# Reading a minibinder's interface with a Pseudomonas DUF1842 protein

An arginine reaches out from a strand of the target, a DUF1842 domain-containing protein from Pseudomonas. It shares this face with other arginines and a patch of aromatic rings. What should a small helical binder offer such a surface?

Target sequence: MTAGIPHTPDINIKTKKAKGHFDIEASPIGAFFTSDVIMTDRQGIFRLTGTHIHSNENTRVTVYIGNEPGSVEGEIVSDDVPPWGFYDIDNTSYQALRGKVKSTYIPNQLHVTLEFSFFINIKGQEHEVKGEANIQYFDEL

Starting binder: HLTPEERKELAELDEDFQFVFEVLMAFGIVKNREEFLANLRKFADFFEEYGVSNEELERYIELRKKAAQ

A model of the two together, with the target as the first chain:
Amino acid sequence: MTAGIPHTPDINIKTKKAKGHFDIEASPIGAFFTSDVIMTDRQGIFRLTGTHIHSNENTRVTVYIGNEPGSVEGEIVSDDVPPWGFYDIDNTSYQALRGKVKSTYIPNQLHVTLEFSFFINIKGQEHEVKGEANIQYFDEL
Amino acid sequence: HLTPEERKELAELDEDFQFVFEVLMAFGIVKNREEFLANLRKFADFFEEYGVSNEELERYIELRKKAAQ
């Protein structure tokens, strides 16, 4: 018996409208706070990004987590399974070498919180990216 | 030159392609954004796997070319 083919767009949900913040305690440019946030849900992977413009530099912090409800603690260990961390300066992306991510995802409240600390290498120097995020996203129509 | 509507479209596609770029970096398949952008069609199968159609890929390439003129 042929079952109905699932609608593909749901599995490939793109950027969600979101509000909230990233509060960065440490980074290559020091501490900063941003409410310019984006959340993307693709293939069971959440991408959460905070963007900050400072002295004509566009800085982004991005954390990837799985979509498991509840609280999860994971390690960034350079493999093909989230969590992952990225730090962008303009057109250059620096992938986290190692780190930790604690997340809480409450699906019926459309709410994700993160606490993270990860390390990137810029020109041979290791830098910590440490902070937290609190993101509320919206269902689109 | 891009119209305002095309600029908005490119910006939305940029986020989709950034997602796939970062996944490819995490998998160790590309080393940086320059390699990714120079080889977009090479990754077409990966794009489809993550929900970016070949039509969206070709549209992205088209818009980036227009933006560079």

That arginine is the target's Arg47, accompanied by Arg42, Arg60, Tyr64, Trp84 and Phe86. The binder meets them mainly with its first helix. All structures here are computed, and each change in binding is a prediction model's rating of the interface, with nothing measured. Every swap is made in the binder, and every mutant is compared with the parent sequence, the best design up to that point.

## Glutamate 22 to lysine, tyrosine 50 to glutamine

What happens when helix 1 has a charge reversed and helix 2 loses a ring? The mutant scores far below the parent sequence and cannot be placed reliably. Binder Glu22 had formed a salt bridge with target Arg47, hydrogen-bonded to target Tyr64 and rested against target Phe86, while binder Tyr50 lay against target Gln43. Lysine probably repels the arginine, though either swap could contribute.

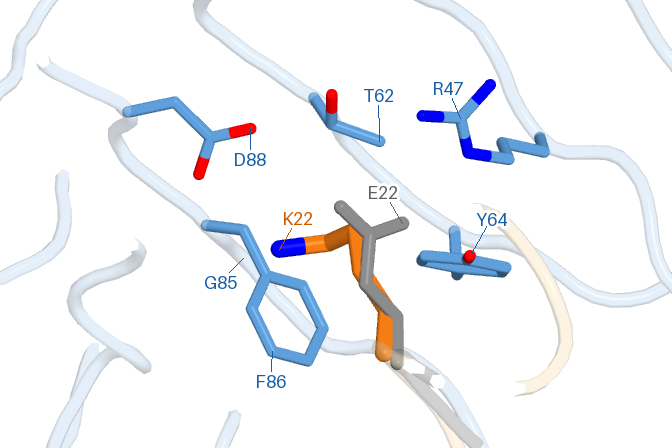
Glutamate 22 to lysine, overlaid on the parent's pose, with the old side chain gray, the new one orange and target residues, including Arg47, Tyr64 and Phe86, blue. Throughout, dashed lines are the polar contacts of just the one model drawn; a bond that most other predictions lack is treated as absent in the text.

## Glutamine 18 to glycine

Does helix 1 miss this side chain? Its removal is predicted to be tolerated, and the parent sequence stays. Glutamine only grazes target Arg47, Tyr64, Asp88 and Ser93, and glycine still brushes the first two, so there seems little contact to lose.

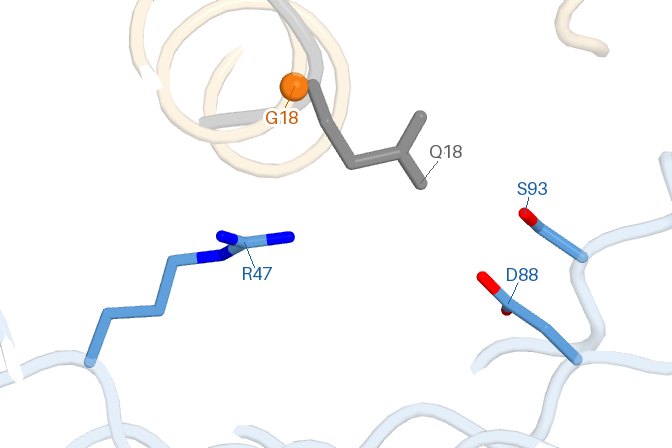
Glutamine 18 to glycine, with target Arg47, Asp88 and Ser93.

## Glycine 51 to histidine, valine 52 to isoleucine

How does a bulkier loop after helix 2 fare? It scores above the parent sequence, and both swaps carry forward. Histidine hydrogen-bonds to target Gln43, which glycine merely skimmed. Isoleucine makes no lasting contact, and binder Phe19 loses its packing on target Ile45. The new bond is a tempting explanation, but this pair cannot assign the credit.

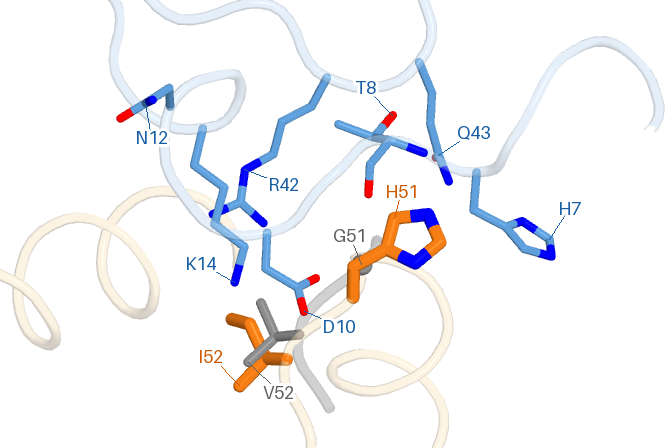
Glycine 51 to histidine and valine 52 to isoleucine, with target Asn12, Arg42 and Gln43.

## Glutamine 18 to histidine, arginine 33 to threonine

What about a ring on helix 1 and a shorter side chain on helix 2? Together they are predicted to be severely damaging. Binder position 18 trades the hydrogen bond it now makes to target Ser93 for one to target Asp88, while position 33 remains marginal beside target Asn91. These modest changes do not explain so large a fall.

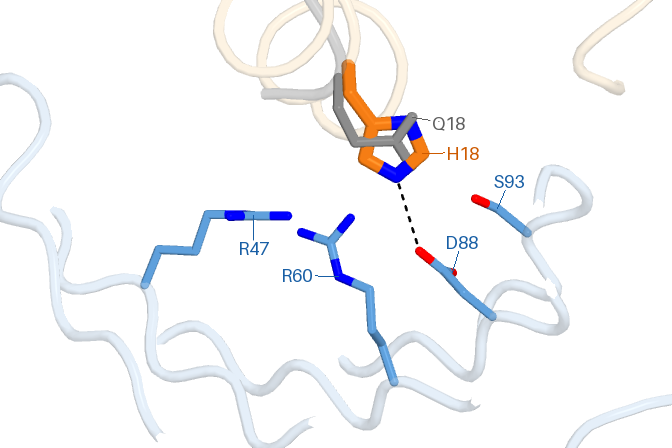
Glutamine 18 to histidine, with target Arg47, Asp88 and Ser93.

## Glutamate 15 to tyrosine

Can an aromatic ring stand in for an acid on helix 1? By the score, this mutant is far inferior. Glutamate forms salt bridges with target Arg47 and Arg60, whereas tyrosine leans on target Ile38 and Thr40 and hydrogen-bonds to the latter. The swap comes alone, so the inference is fairly direct: the new packing does not repay the lost charge pairing.

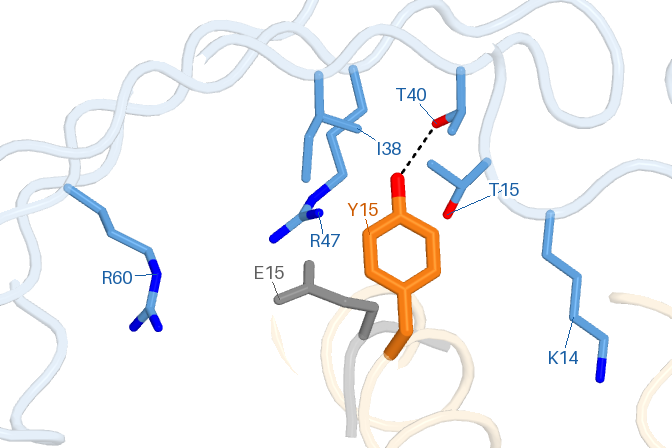
Glutamate 15 to tyrosine, with target Ile38, Thr40, Arg47 and Arg60.

## Phenylalanine 21 to valine, arginine 33 to serine

What follows from shrinking two large side chains? The mutant scores below the parent sequence. Valine loses phenylalanine's contact with target Ser93, while the new serine settles against target Thr92 and Ser93. The binder shifts, gaining some polar contacts but breaking the salt bridge from its Glu15 to target Arg60. That rearrangement may be the cost, and neither swap can be singled out.

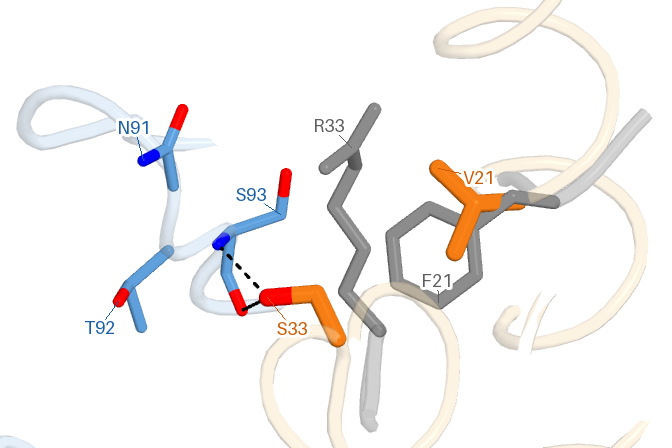
Arginine 33 to serine and phenylalanine 21 to valine, with target Asn91, Thr92 and Ser93.

## Histidine 51 to glycine

What if the loop gets its glycine back? The score is essentially unchanged, and the parent sequence keeps histidine. The hydrogen bond to target Gln43 disappears, while binder Asp16 gains packing on target Arg42, and binder Phe19 on target Thr40 and Ile45. The bond therefore looks dispensable, which points to binder Ile52 as the likelier source of the earlier gain.

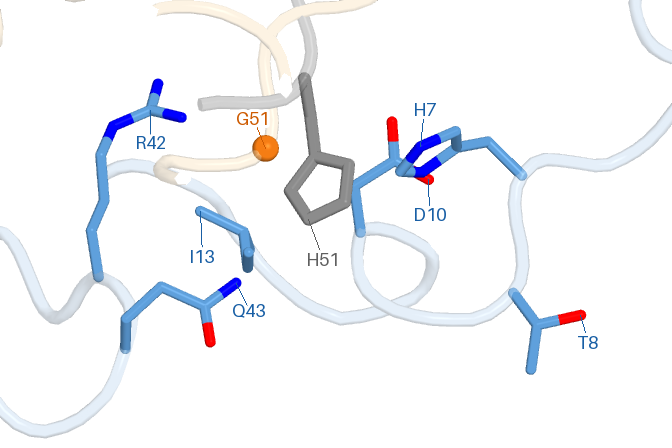
Histidine 51 to glycine, with target Arg42 and Gln43.

## Glutamate 22 to leucine, histidine 51 to threonine

Can a hydrophobic side chain replace this acid, alongside a smaller loop residue? The pair is predicted to be heavily damaging, and no dependable binding pose emerges. Leucine might suit the target's rings, but it cannot reproduce glutamate's polar bonds to target Arg47 and Tyr64. Since losing the histidine was tolerated before, suspicion falls mainly on the leucine.

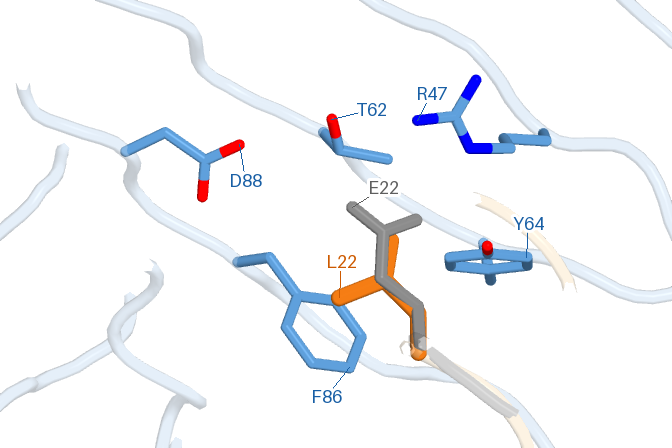
Glutamate 22 to leucine, overlaid on the parent's pose, with target Arg47, Tyr64 and Phe86.

## Glutamine 18 to alanine

How does a lone methyl group do at this position? It is predicted to be advantageous, and alanine enters the parent sequence. The hydrogen bond to target Ser93 goes, yet binder Glu15, Asp16 and Phe19 gain packing on target Ile38, Arg42 and Ile45, respectively. Alanine is small and favors helices, so it may let its neighbors settle without the flexibility that glycine brings.

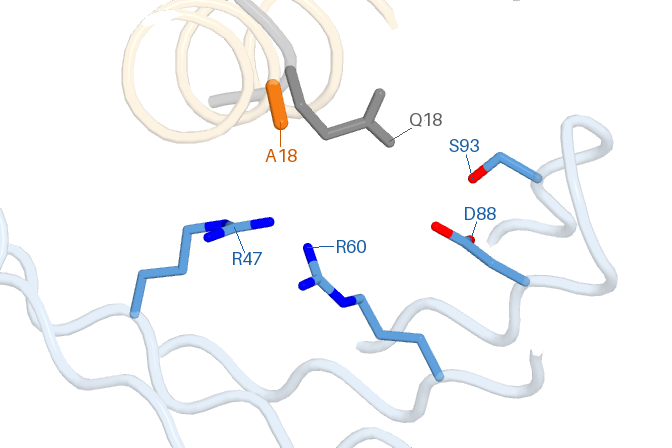
Glutamine 18 to alanine, with target Arg47, Asp88 and Ser93.

## Alanine 26 to tyrosine, tyrosine 50 to asparagine

What if helix 1 gains a ring as helix 2 loses one? The result is inferior by the score. Where alanine touched target Trp84, tyrosine also reaches target Ser78, Phe86 and Gln95 and bonds to the target's backbone. Binder position 50 keeps its backbone hydrogen bond to target Arg42. However, binder Phe19 loses target Ile45 and Arg47, suggesting that the added contacts come at the expense of central ones.

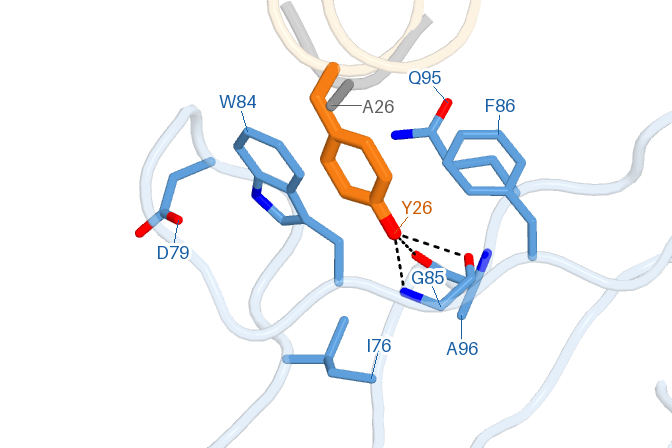
Alanine 26 to tyrosine, with target Trp84, Phe86 and Gln95.

## Phenylalanine 46 to tyrosine, histidine 51 to glycine

What does a hydroxyl on helix 2 do when paired with glycine in the loop? This mutant is superior by the score and becomes the parent sequence. Glycine gives up histidine's hold on target Gln43, and binder Phe19 gains a backbone hydrogen bond to target Tyr64. Neither ring at binder position 46 steadily touches the target, so any effect there is probably indirect. The glycine swap was neutral in an earlier background, but the tyrosine is not tested alone.

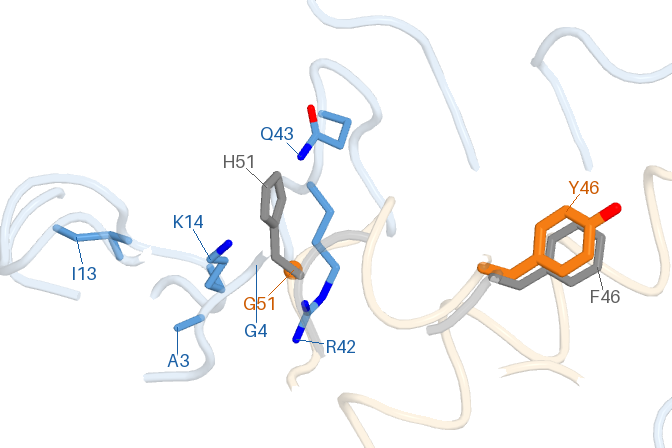
Histidine 51 to glycine and phenylalanine 46 to tyrosine, with target Lys14, Arg42 and Gln43.

## Alanine 18 to glycine

Does the methyl group itself matter? Removing it is predicted to be damaging. Both residues only skim target Arg47 and Tyr64, but binder Val23 loses its packing on target Trp84. Glycine plausibly loosens the helix. Its earlier tie with glutamine fits if the benefit of smallness offset that cost.

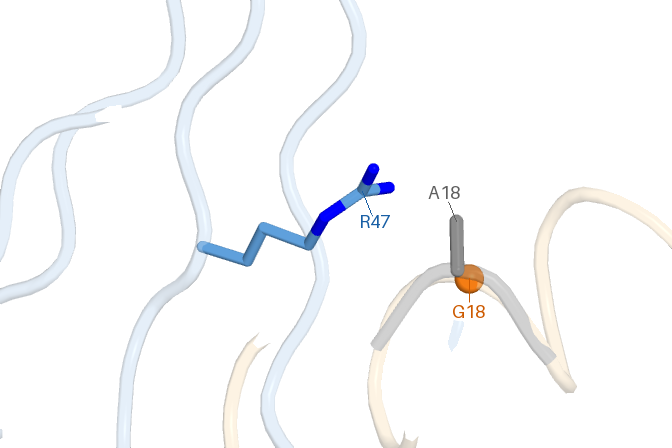
Alanine 18 to glycine, with target Arg47.

## Glutamate 48 to lysine, glutamate 49 to lysine

How does helix 2 take a double charge reversal? The mutant scores about level with the parent sequence and is not carried forward. Binder position 48 has no persistent contact either way, and position 49 goes from a backbone hydrogen bond with target Gln43 to a glancing touch. Neither acid had a salt bridge to the target, which may explain the indifference.

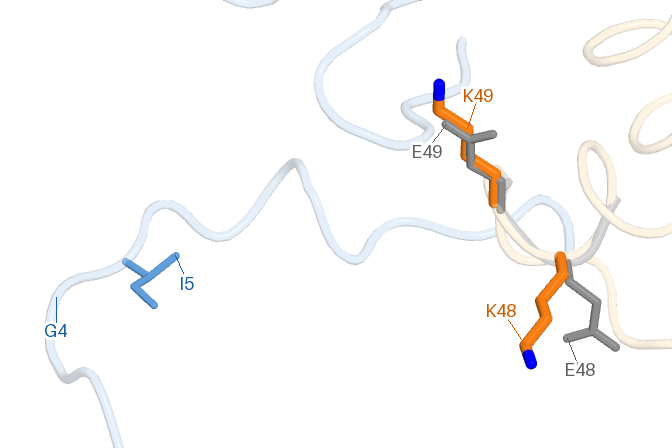
Glutamate 49 to lysine and glutamate 48 to lysine, with target Gly4 and Ile5.

## Glutamate 15 to tyrosine, glutamate 56 to tryptophan

Does this tyrosine behave differently with a tryptophan on helix 3? The combination scores far below the parent sequence. The binder moves, and tryptophan finds target Pro9 and Ile11 where glutamate had no steady partner. Tyrosine keeps contact with target Ile38 but forfeits the bridges to target Arg47 and Arg60, probably the same liability as before.

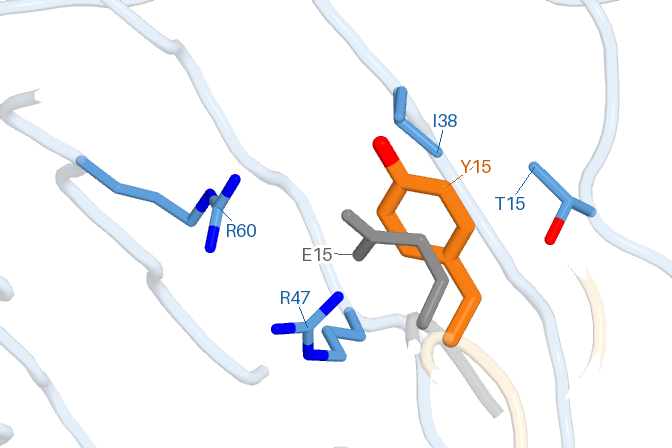
Glutamate 15 to tyrosine, with target Ile38, Arg47 and Arg60.

## Glutamate 22 to glutamine, arginine 33 to glutamate

Suppose one charge is neutralized and another reversed: what then? The prediction is severe damage, with no trustworthy pose. Glutamine keeps glutamate's shape but lacks the charge to pair with target Arg47. Binder Arg33 forms a salt bridge with target Asp88 in this parent sequence, and an acid there could be repelled. Either loss may matter.

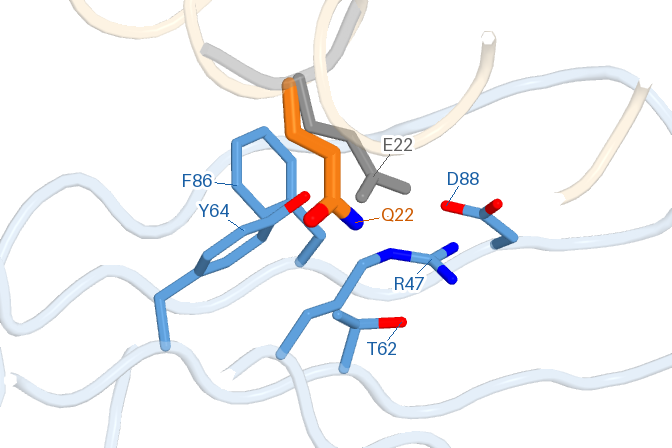
Glutamate 22 to glutamine, overlaid on the parent's pose, with target Arg47, Tyr64 and Asp88.

## Phenylalanine 19 to tyrosine, glutamate 22 to valine

What comes of adding a hydroxyl and removing an acid one helical turn apart? The mutant is far inferior by the score, and its placement is uncertain. Binder Phe19 had nestled among target Thr40, Arg42, Ile45, Arg47 and Tyr64, where a hydroxyl might fit poorly. Yet valine cannot make glutamate's salt bridge or hydrogen bond, so the tyrosine cannot be judged separately.

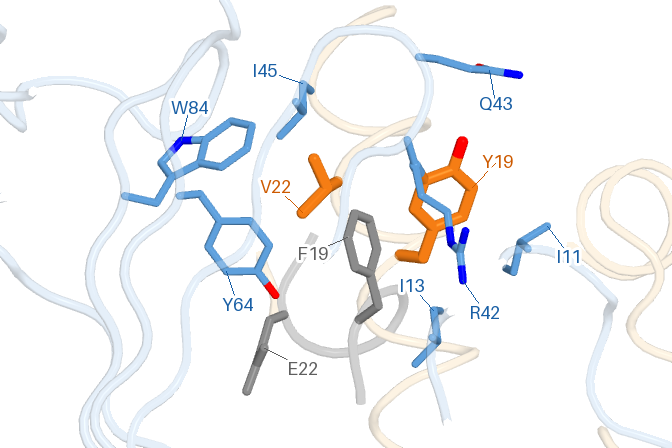
Phenylalanine 19 to tyrosine and glutamate 22 to valine, with target Arg42, Ile45 and Tyr64.

## Methionine 25 to aspartate, tyrosine 50 to aspartate

Will an arginine-rich face take more acids? These two are predicted to be strongly damaging, and the model finds no convincing arrangement. Methionine had rested on target Phe86, and tyrosine on target Gln43. Aspartate is short and costly to strip of water, so it probably suits neither packing role.

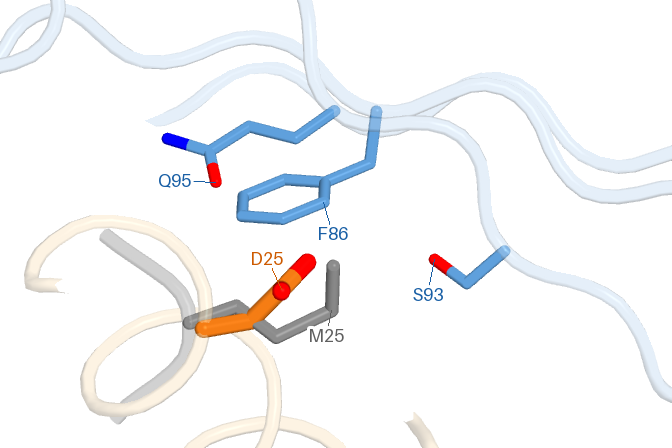
Methionine 25 to aspartate, overlaid on the parent's pose, with target Phe86, Ser93 and Gln95.

## Glutamate 15 to aspartate

What if the charge stays and the side chain shortens by one carbon? The mutant scores below the parent sequence. Glutamate packs against target Ile38 and bridges target Arg47 and Arg60, while aspartate only grazes the first two. Reach evidently matters as well as charge, although the penalty is milder than with tyrosine.

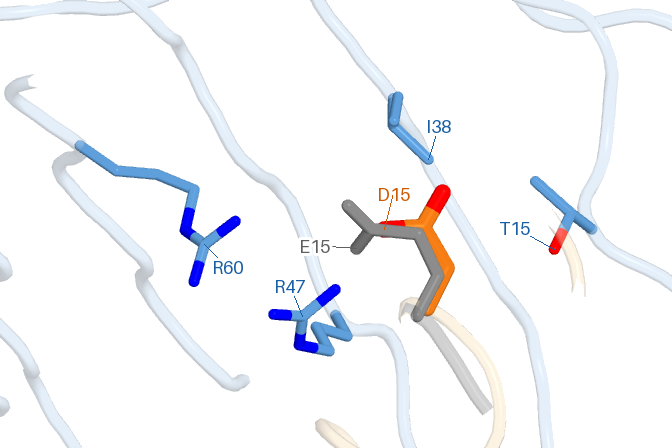
Glutamate 15 to aspartate, with target Ile38, Arg47 and Arg60.

## Methionine 25 to alanine

Can a small nonpolar residue do the work of a long one? This swap is predicted to be damaging. Alanine still meets target Phe86, but the binder shifts. Its Phe19 loses packing on target Ile45 and the backbone bond to target Tyr64, and its Tyr50 loses the backbone bond to target Arg42. Methionine's length may hold the helix at a suitable spacing.

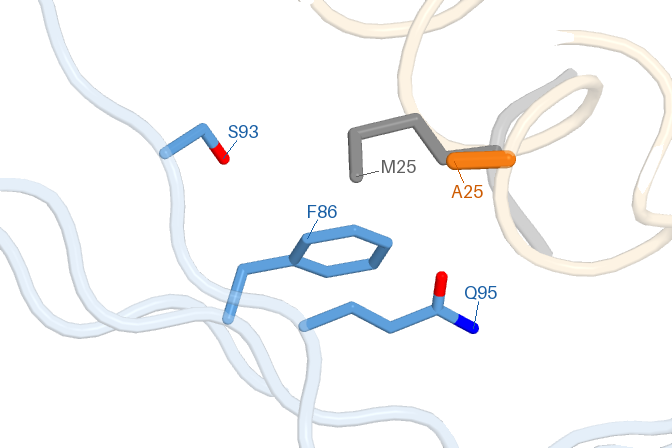
Methionine 25 to alanine, with target Phe86, Ser93 and Gln95.

## The resulting binder and the target's preferences

The best design overall is the mutant that introduces phenylalanine 46 to tyrosine and restores binder Gly51. It also carries glutamine 18 to alanine and valine 52 to isoleucine, and it scores far above the start, with a confidently predicted interface.

Final binder: HLTPEERKELAELDEDFAFVFEVLMAFGIVKNREEFLANLRKFADYFEEYGISNEELERYIELRKKAAQ

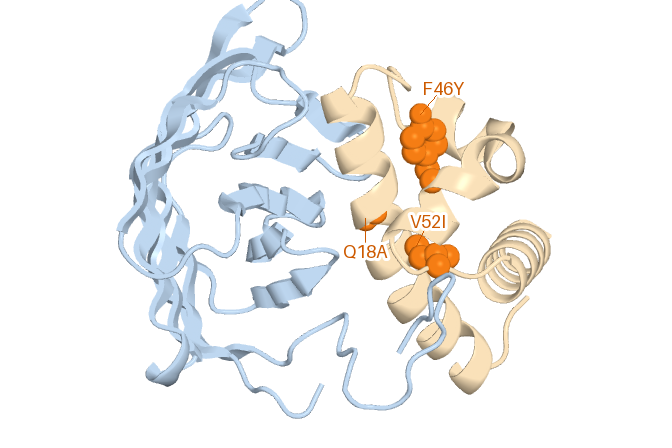
The whole final complex, with the target pale blue, the binder pale orange and side chains that differ from the start as orange spheres.

So what does this target want? The predictions favor a helix with long acids at binder positions 15 and 22, the first spanning target Arg47 and Arg60, the second joining target Arg47 and Tyr64. The case for position 15 rests on single swaps. Every mutant at position 22 loses a reliable pose, though each carries a second swap.

Around those acids, the favored design seats binder Phe19 among the target's strands, binder Met25 on target Phe86, and binder Val23, Ala26 and Phe27 on target Trp84. Binder Asp16 and Arg33 pair with target Arg42 and Asp88, while binder Phe21, Tyr50 and Ile52 cover target Ser93, Gln43 and Arg42, respectively. A small helix former does best at binder position 18, and positions 48, 49 and 51 appear more forgiving.

The predictions argue against removing either central acid, shortening binder Glu15 or Met25, putting aspartates where side chains pack, and adding bulk that unseats binder Phe19.